Q: A phenylalanine sits beside a lysine on a helix of the target, offering an aromatic surface next to a positive charge. The target is PTS sugar transporter subunit IIB from Erysipelotrichaceae, and its partner is a 63-residue minibinder.

Target sequence: MICDIRIDDRLIHGQVCGFWIPHHNLQRIVIVDDEIIHDAQRKTALKFGCPDKCKLSIFSTDSAADKFNRKIDEGIRVMILCQSSIPLLKLYEKGYHFKEITVGNMASKPDSTRIRKTLFVSKEEKEAFIKLSEYGVKIISQMVPSEPREDIIDEIRKG

Starting binder: MKRKLTPKELERETGDPLQMIILKMIVAHQMLAENPKVDPKIRRESREMIKILEKLDKAVNIF

How do they meet?

A: Every structure and outcome here is a computational prediction, with no assay behind it. The binder's first helix lies against that target helix, from A40 to K47 and F48, while its C-terminal loop covers neighbouring strands. Each variant mutates the parent sequence, meaning the best binder so far, and is compared with it.

Q: What happens with L23Y in the first helix and F63R at the C-terminus?

A: Predicted binding is far weaker, and no reliable bound arrangement emerges. In the parent sequence, L23 rests on target A40, K43 and K47, while F63 covers a largely hydrophobic target patch including V30, F59 and I72. Crowding at 23 or a buried charge at 63 could be responsible.

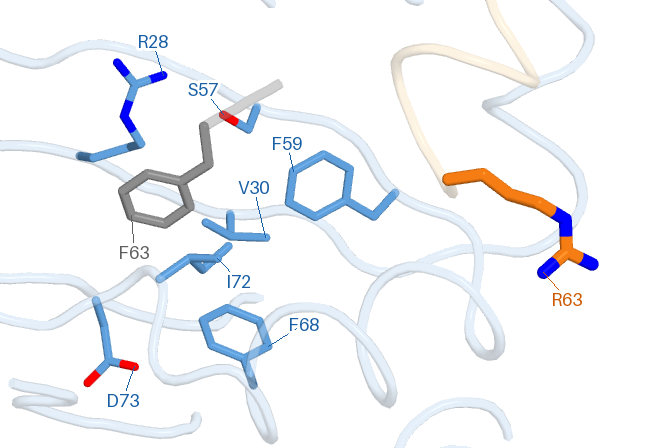
F63R is overlaid on the parent sequence's pose near target V30, F59 and I72, with the old side chain gray, the new one orange and target residues blue. Throughout, dashed lines are the polar contacts of just the one model drawn; the text follows the consensus of the predictions, so the two can differ.

Q: And T14I with K24L, both in the first helix?

A: The pair is predicted to boost binding and is carried forward. Position 14 makes no lasting contact either way. K24 grazes target T44, whereas L24 also brushes F48. Leucine plausibly suits that aromatic neighbour, though neither mutation is isolated.

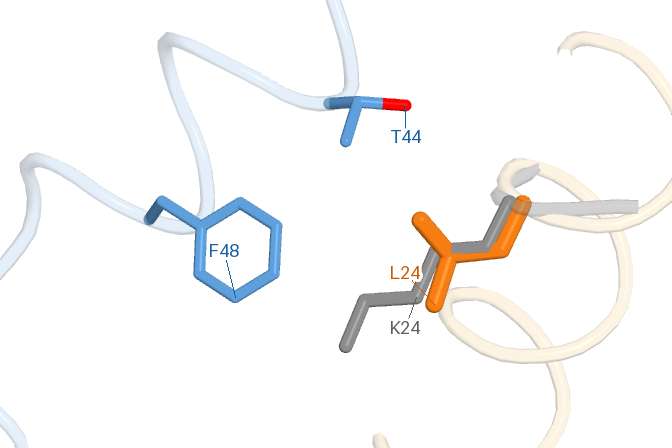
K24L is shown beside target T44 and F48.

Q: What about D16S in the same helix?

A: Predicted binding is weaker. D16 forms a salt bridge with target R28 and leans on K55; serine loses the bridge and only skims K55. New polar contacts elsewhere apparently fail to compensate.

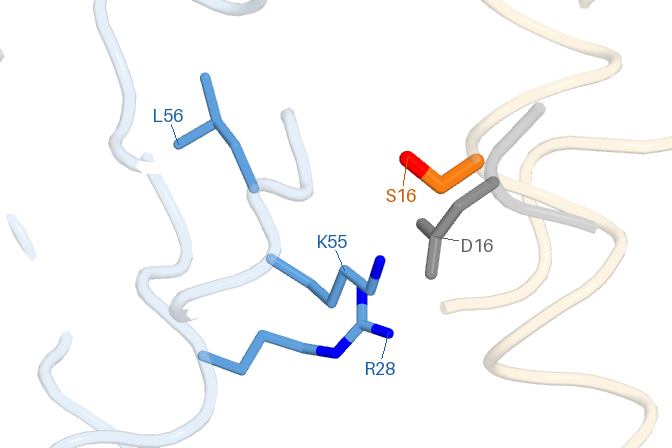
D16S is shown with target R28, K55 and L56.

Q: Does K37N, in the loop between the helices, matter?

A: Predicted binding is essentially unchanged, so the parent sequence stays. Neither side chain steadily engages the target.

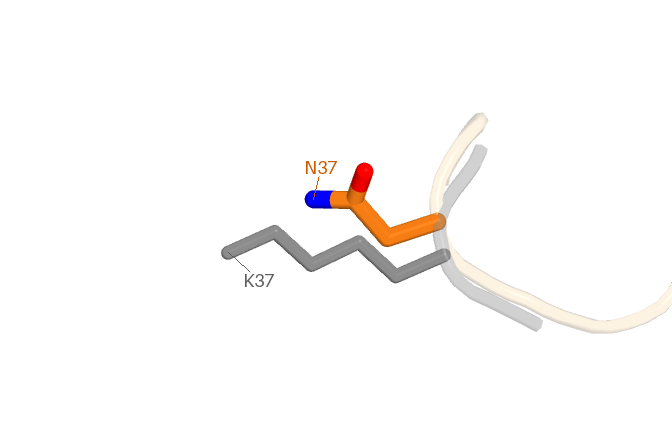
K37N is shown with no target residue close enough to draw.

Q: How does D16N fare?

A: It is predicted to diminish binding. Asparagine still rests on target K55 and gains a hydrogen bond to K47, but the bridge to R28 disappears. Since it is about the size of aspartate, the missing charge is the likely cause.

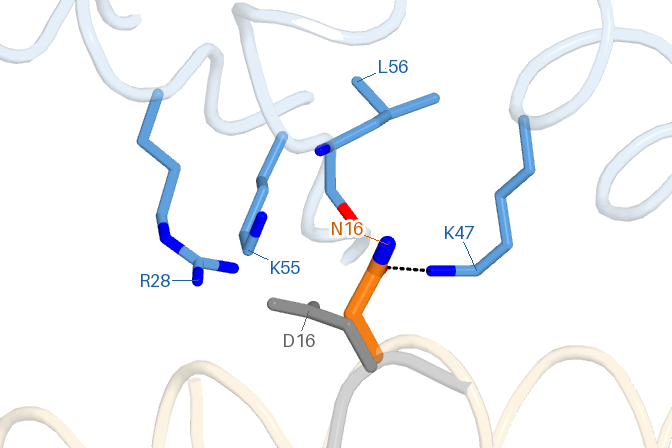
D16N appears among target R28, K47 and K55.

Q: What does F63I do?

A: Predicted binding stays about level, and F63 is retained. Isoleucine keeps target R28 and I72 but gives up V30, F59, I76 and V78. Polar contacts gained elsewhere, including a salt bridge from binder K8 to target E74, may offset the smaller footprint.

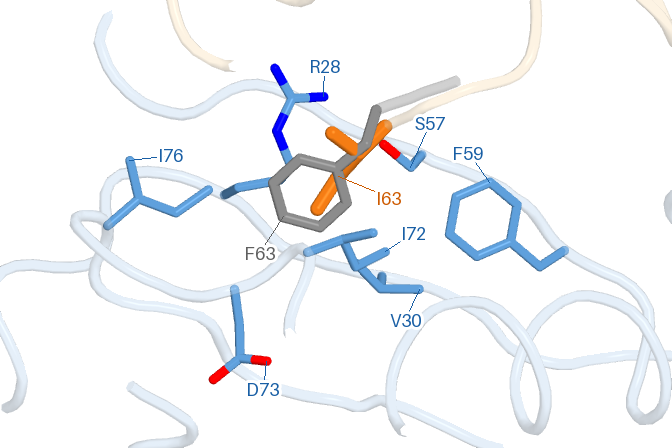
F63I is shown against target R28, F59, I72 and I76.

Q: Suppose D16T is combined with Q19L, a helical turn along?

A: Predicted binding is much weaker, without a dependable docking arrangement. Threonine lacks the charge that pairs with target R28, and leucine cannot reproduce glutamine's hydrogen bond to target K47. Both losses may contribute.

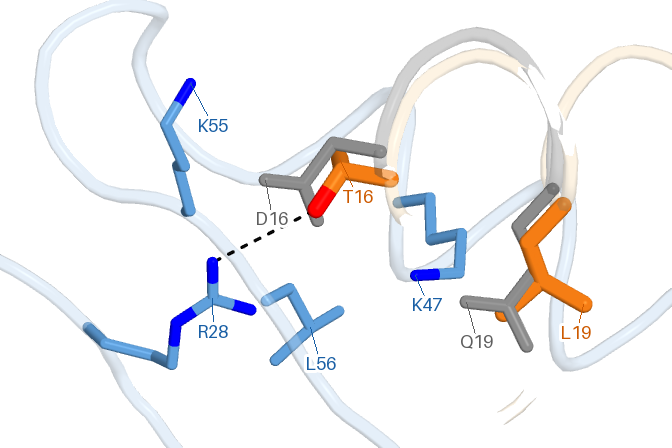
D16T and Q19L are shown with target R28, K47 and K55.

Q: And D16Y?

A: Tyrosine is predicted to diminish binding. It lies against target K55 and L56 and hydrogen-bonds to the L56 backbone, but the R28 bridge goes, as does binder Q19's packing against target K47. As with serine and asparagine, new contacts seem not to replace the charge pair.

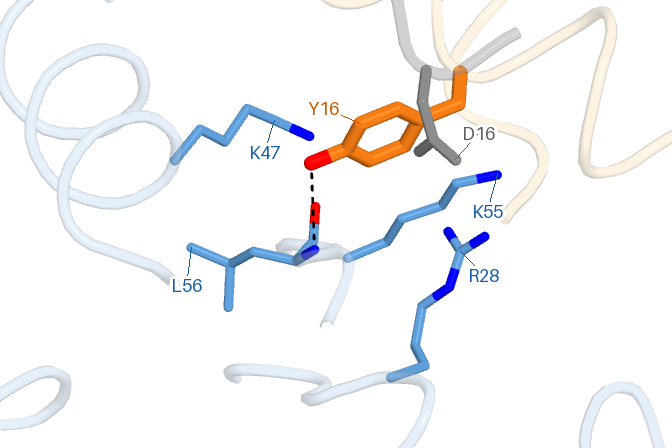
D16Y appears near target R28, K55 and L56.

Q: What of N35D in the connecting loop with D57E in the second helix?

A: Predicted binding is stronger, and both mutations join the parent sequence. Position 35 has no steady contact before or after, and either acid at 57 pairs with target K43. Glutamate's longer reach might help, but the contacts do not explain the gain.

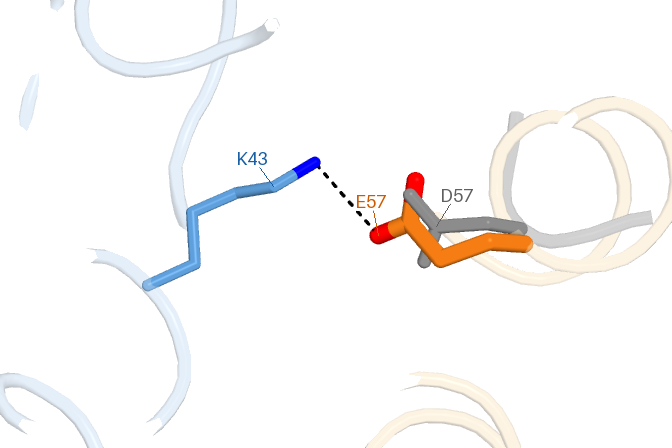
D57E is shown beside target K43.

Q: How about Q19N with N61W, in the C-terminal loop?

A: Together they are predicted to diminish binding. The shorter N19 keeps the hydrogen bond to target K47 but loses the packing. N61 bonds to the backbone of target I58 and rests on F59; tryptophan trades these for target K67, R70 and I72. Either change could carry the cost.

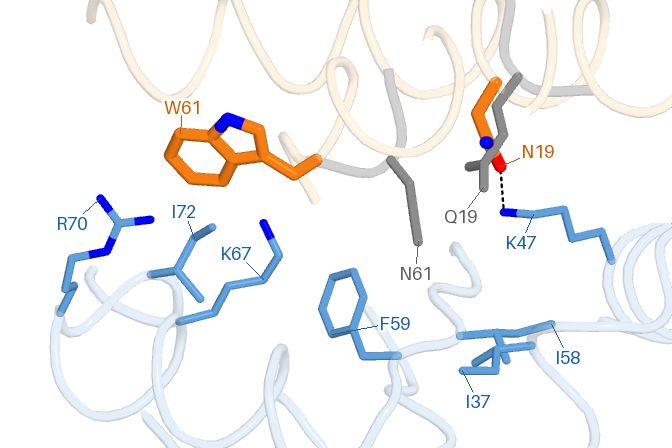
N61W and Q19N are shown with target K47, I58, F59 and K67.

Q: And N61W with L23R?

A: Predicted binding is far weaker, and the binder cannot be placed with confidence. Arginine would replace the leucine lying against target K43 and K47, so repulsion is plausible, though N61W may share the blame.

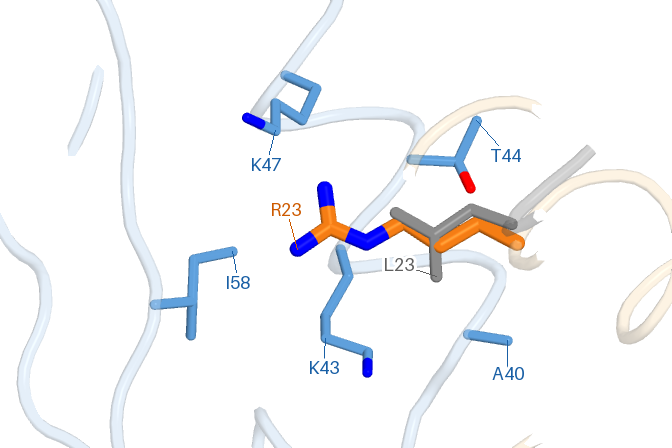
L23R appears among target A40, K43 and K47.

Q: What do V27T and Q30L do, further along the first helix?

A: Predicted binding is weaker. V27 sits against target A40 and Q41, whereas the more polar threonine only brushes Q41 and T44. Leucine at 30 loses glutamine's light touch on target A40 and Q41. Looser packing at this end may explain the decline.

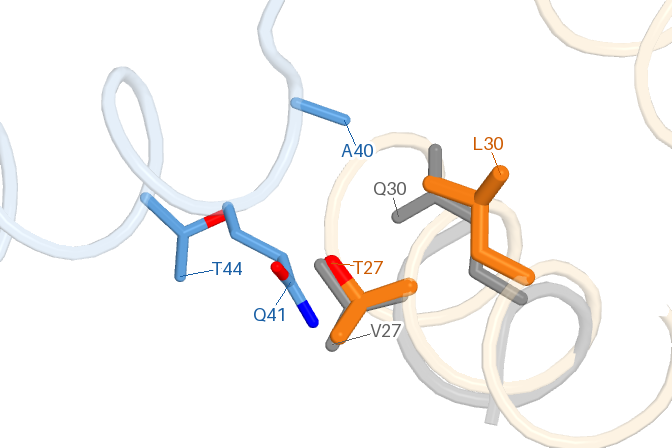
V27T and Q30L are shown with target A40, Q41 and T44.

Q: What about aromatics there, I26W and V27Y?

A: They are predicted to diminish binding sharply. W26 keeps isoleucine's contact with target A40 and adds H38, while Y27 keeps Q41 but loses A40. The rings may be too bulky for closely packed helices, although the contacts alone hardly explain so large a drop.

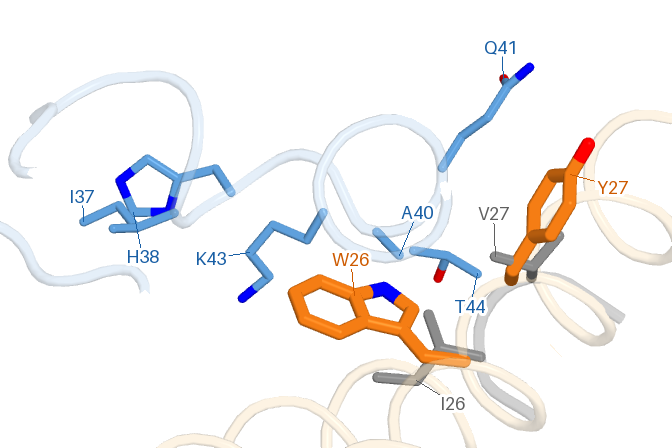
I26W and V27Y appear near target H38, A40 and Q41.

Q: How does Q19E compare?

A: Predicted binding is about the same, so Q19 remains. Glutamate preserves the packing against target K47 and turns the hydrogen bond into a salt bridge. The cost of stripping water from the charges may cancel the benefit.

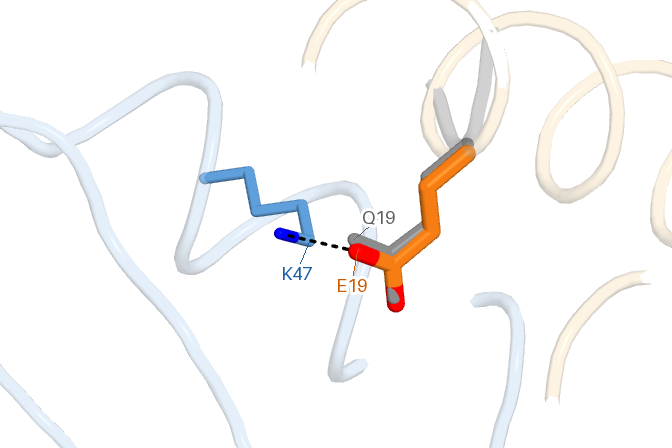
Q19E is shown beside target K47.

Q: And K41E in the binder's second helix?

A: It makes no appreciable difference to predicted binding and is not kept. Neither residue holds a contact with the target.

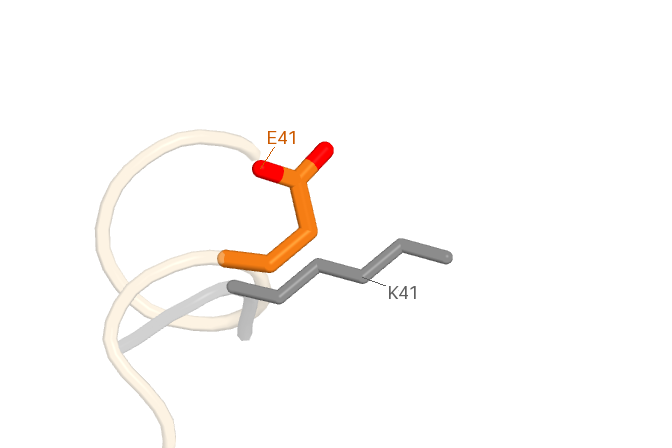
K41E is shown with no target residue within drawing range.

Q: What follows from I26E with the reversion E57D?

A: Predicted binding is weaker, though position 26 still meets target A40 and position 57 still pairs with K43. Glutamate may suit alanine's methyl group poorly, or the shorter acid may reach less comfortably; the contacts cannot decide.

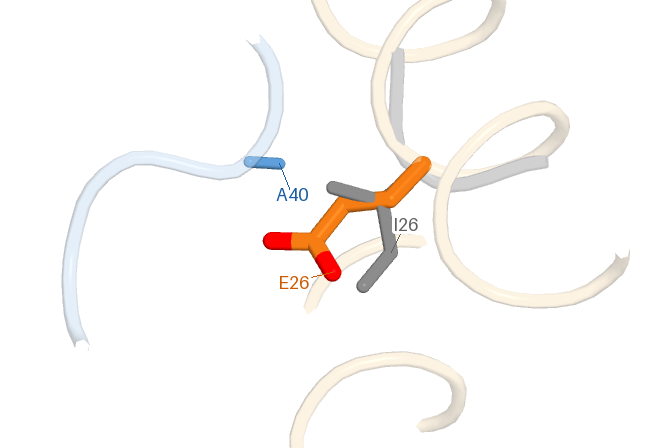
I26E is shown beside target A40.

Q: What if Q19E comes with V27A?

A: That variant is predicted to diminish binding. E19 again pairs with target K47, but alanine loses A40 and scarcely reaches Q41. Because Q19E alone is neutral, lost valine packing is the likelier cause, even though binder L24 now settles against target T44.

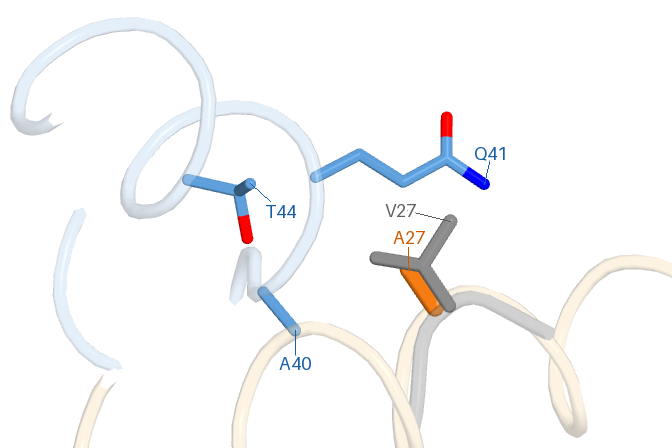
V27A appears with target A40, Q41 and T44.

Q: And P17E, in the first helix?

A: Predicted binding is stronger, and the mutation is kept. Neither residue steadily touches the target, so contacts offer no explanation. Replacing proline may stabilise the helix beside D16, or the negative charge may complement this lysine-rich site.

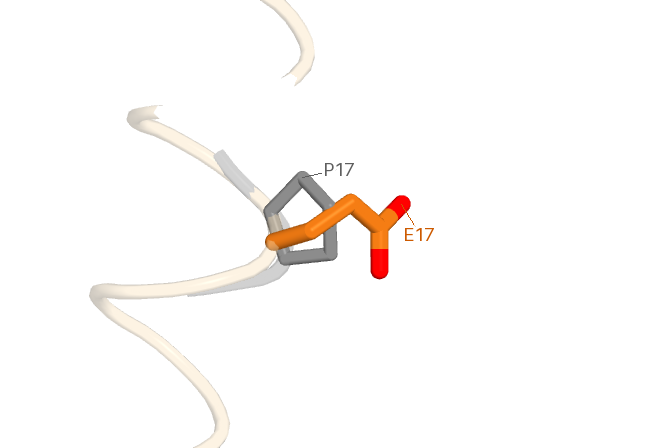
P17E is shown with no target residue near enough to include.

Q: Which design is best overall?

A: It carries T14I, P17E, K24L, N35D and D57E. Its predicted binding is far stronger than the starting binder's, with a confidently modelled interface in which L24 rests against target F48.

Final binder: MKRKLTPKELEREIGDELQMIILLMIVAHQMLAEDPKVDPKIRRESREMIKILEKLEKAVNIF

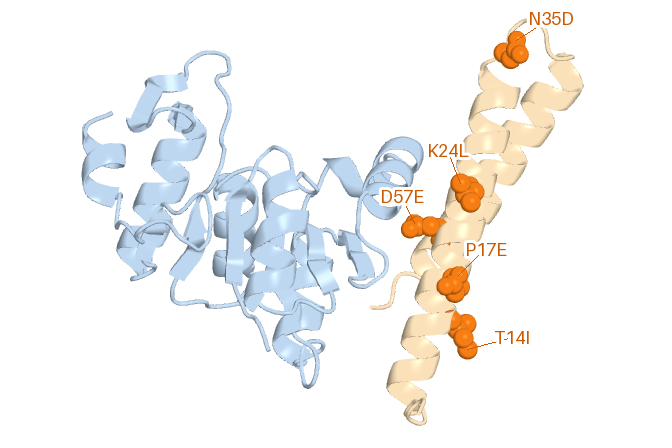
The final complex shows the target in pale blue and the binder in pale orange, with side chains that differ from the start as orange spheres.

Q: So what does this target want from a binder?

A: The predictions favor a helical face of medium-sized hydrophobic side chains, M20, L23, L24, I26 and V27, against the target helix from A40 to F48. Around it, they favor aspartate at 16 for target R28, glutamine or glutamate at 19 for K47, and an acid at 57, possibly best as glutamate, for K43.

Binder R12 and N61 hydrogen-bond to the target's backbone, although R12, like M20, is never varied. Position 63 accommodates either phenylalanine or isoleucine at the hydrophobic patch.

The predictions argue against removing the charge at 16 or shrinking V27. Less certainly, since those mutations come in pairs, they disfavor large aromatics at 23, 26, 27 or 61, and polar or charged replacements at 23, 26, 27 or 63.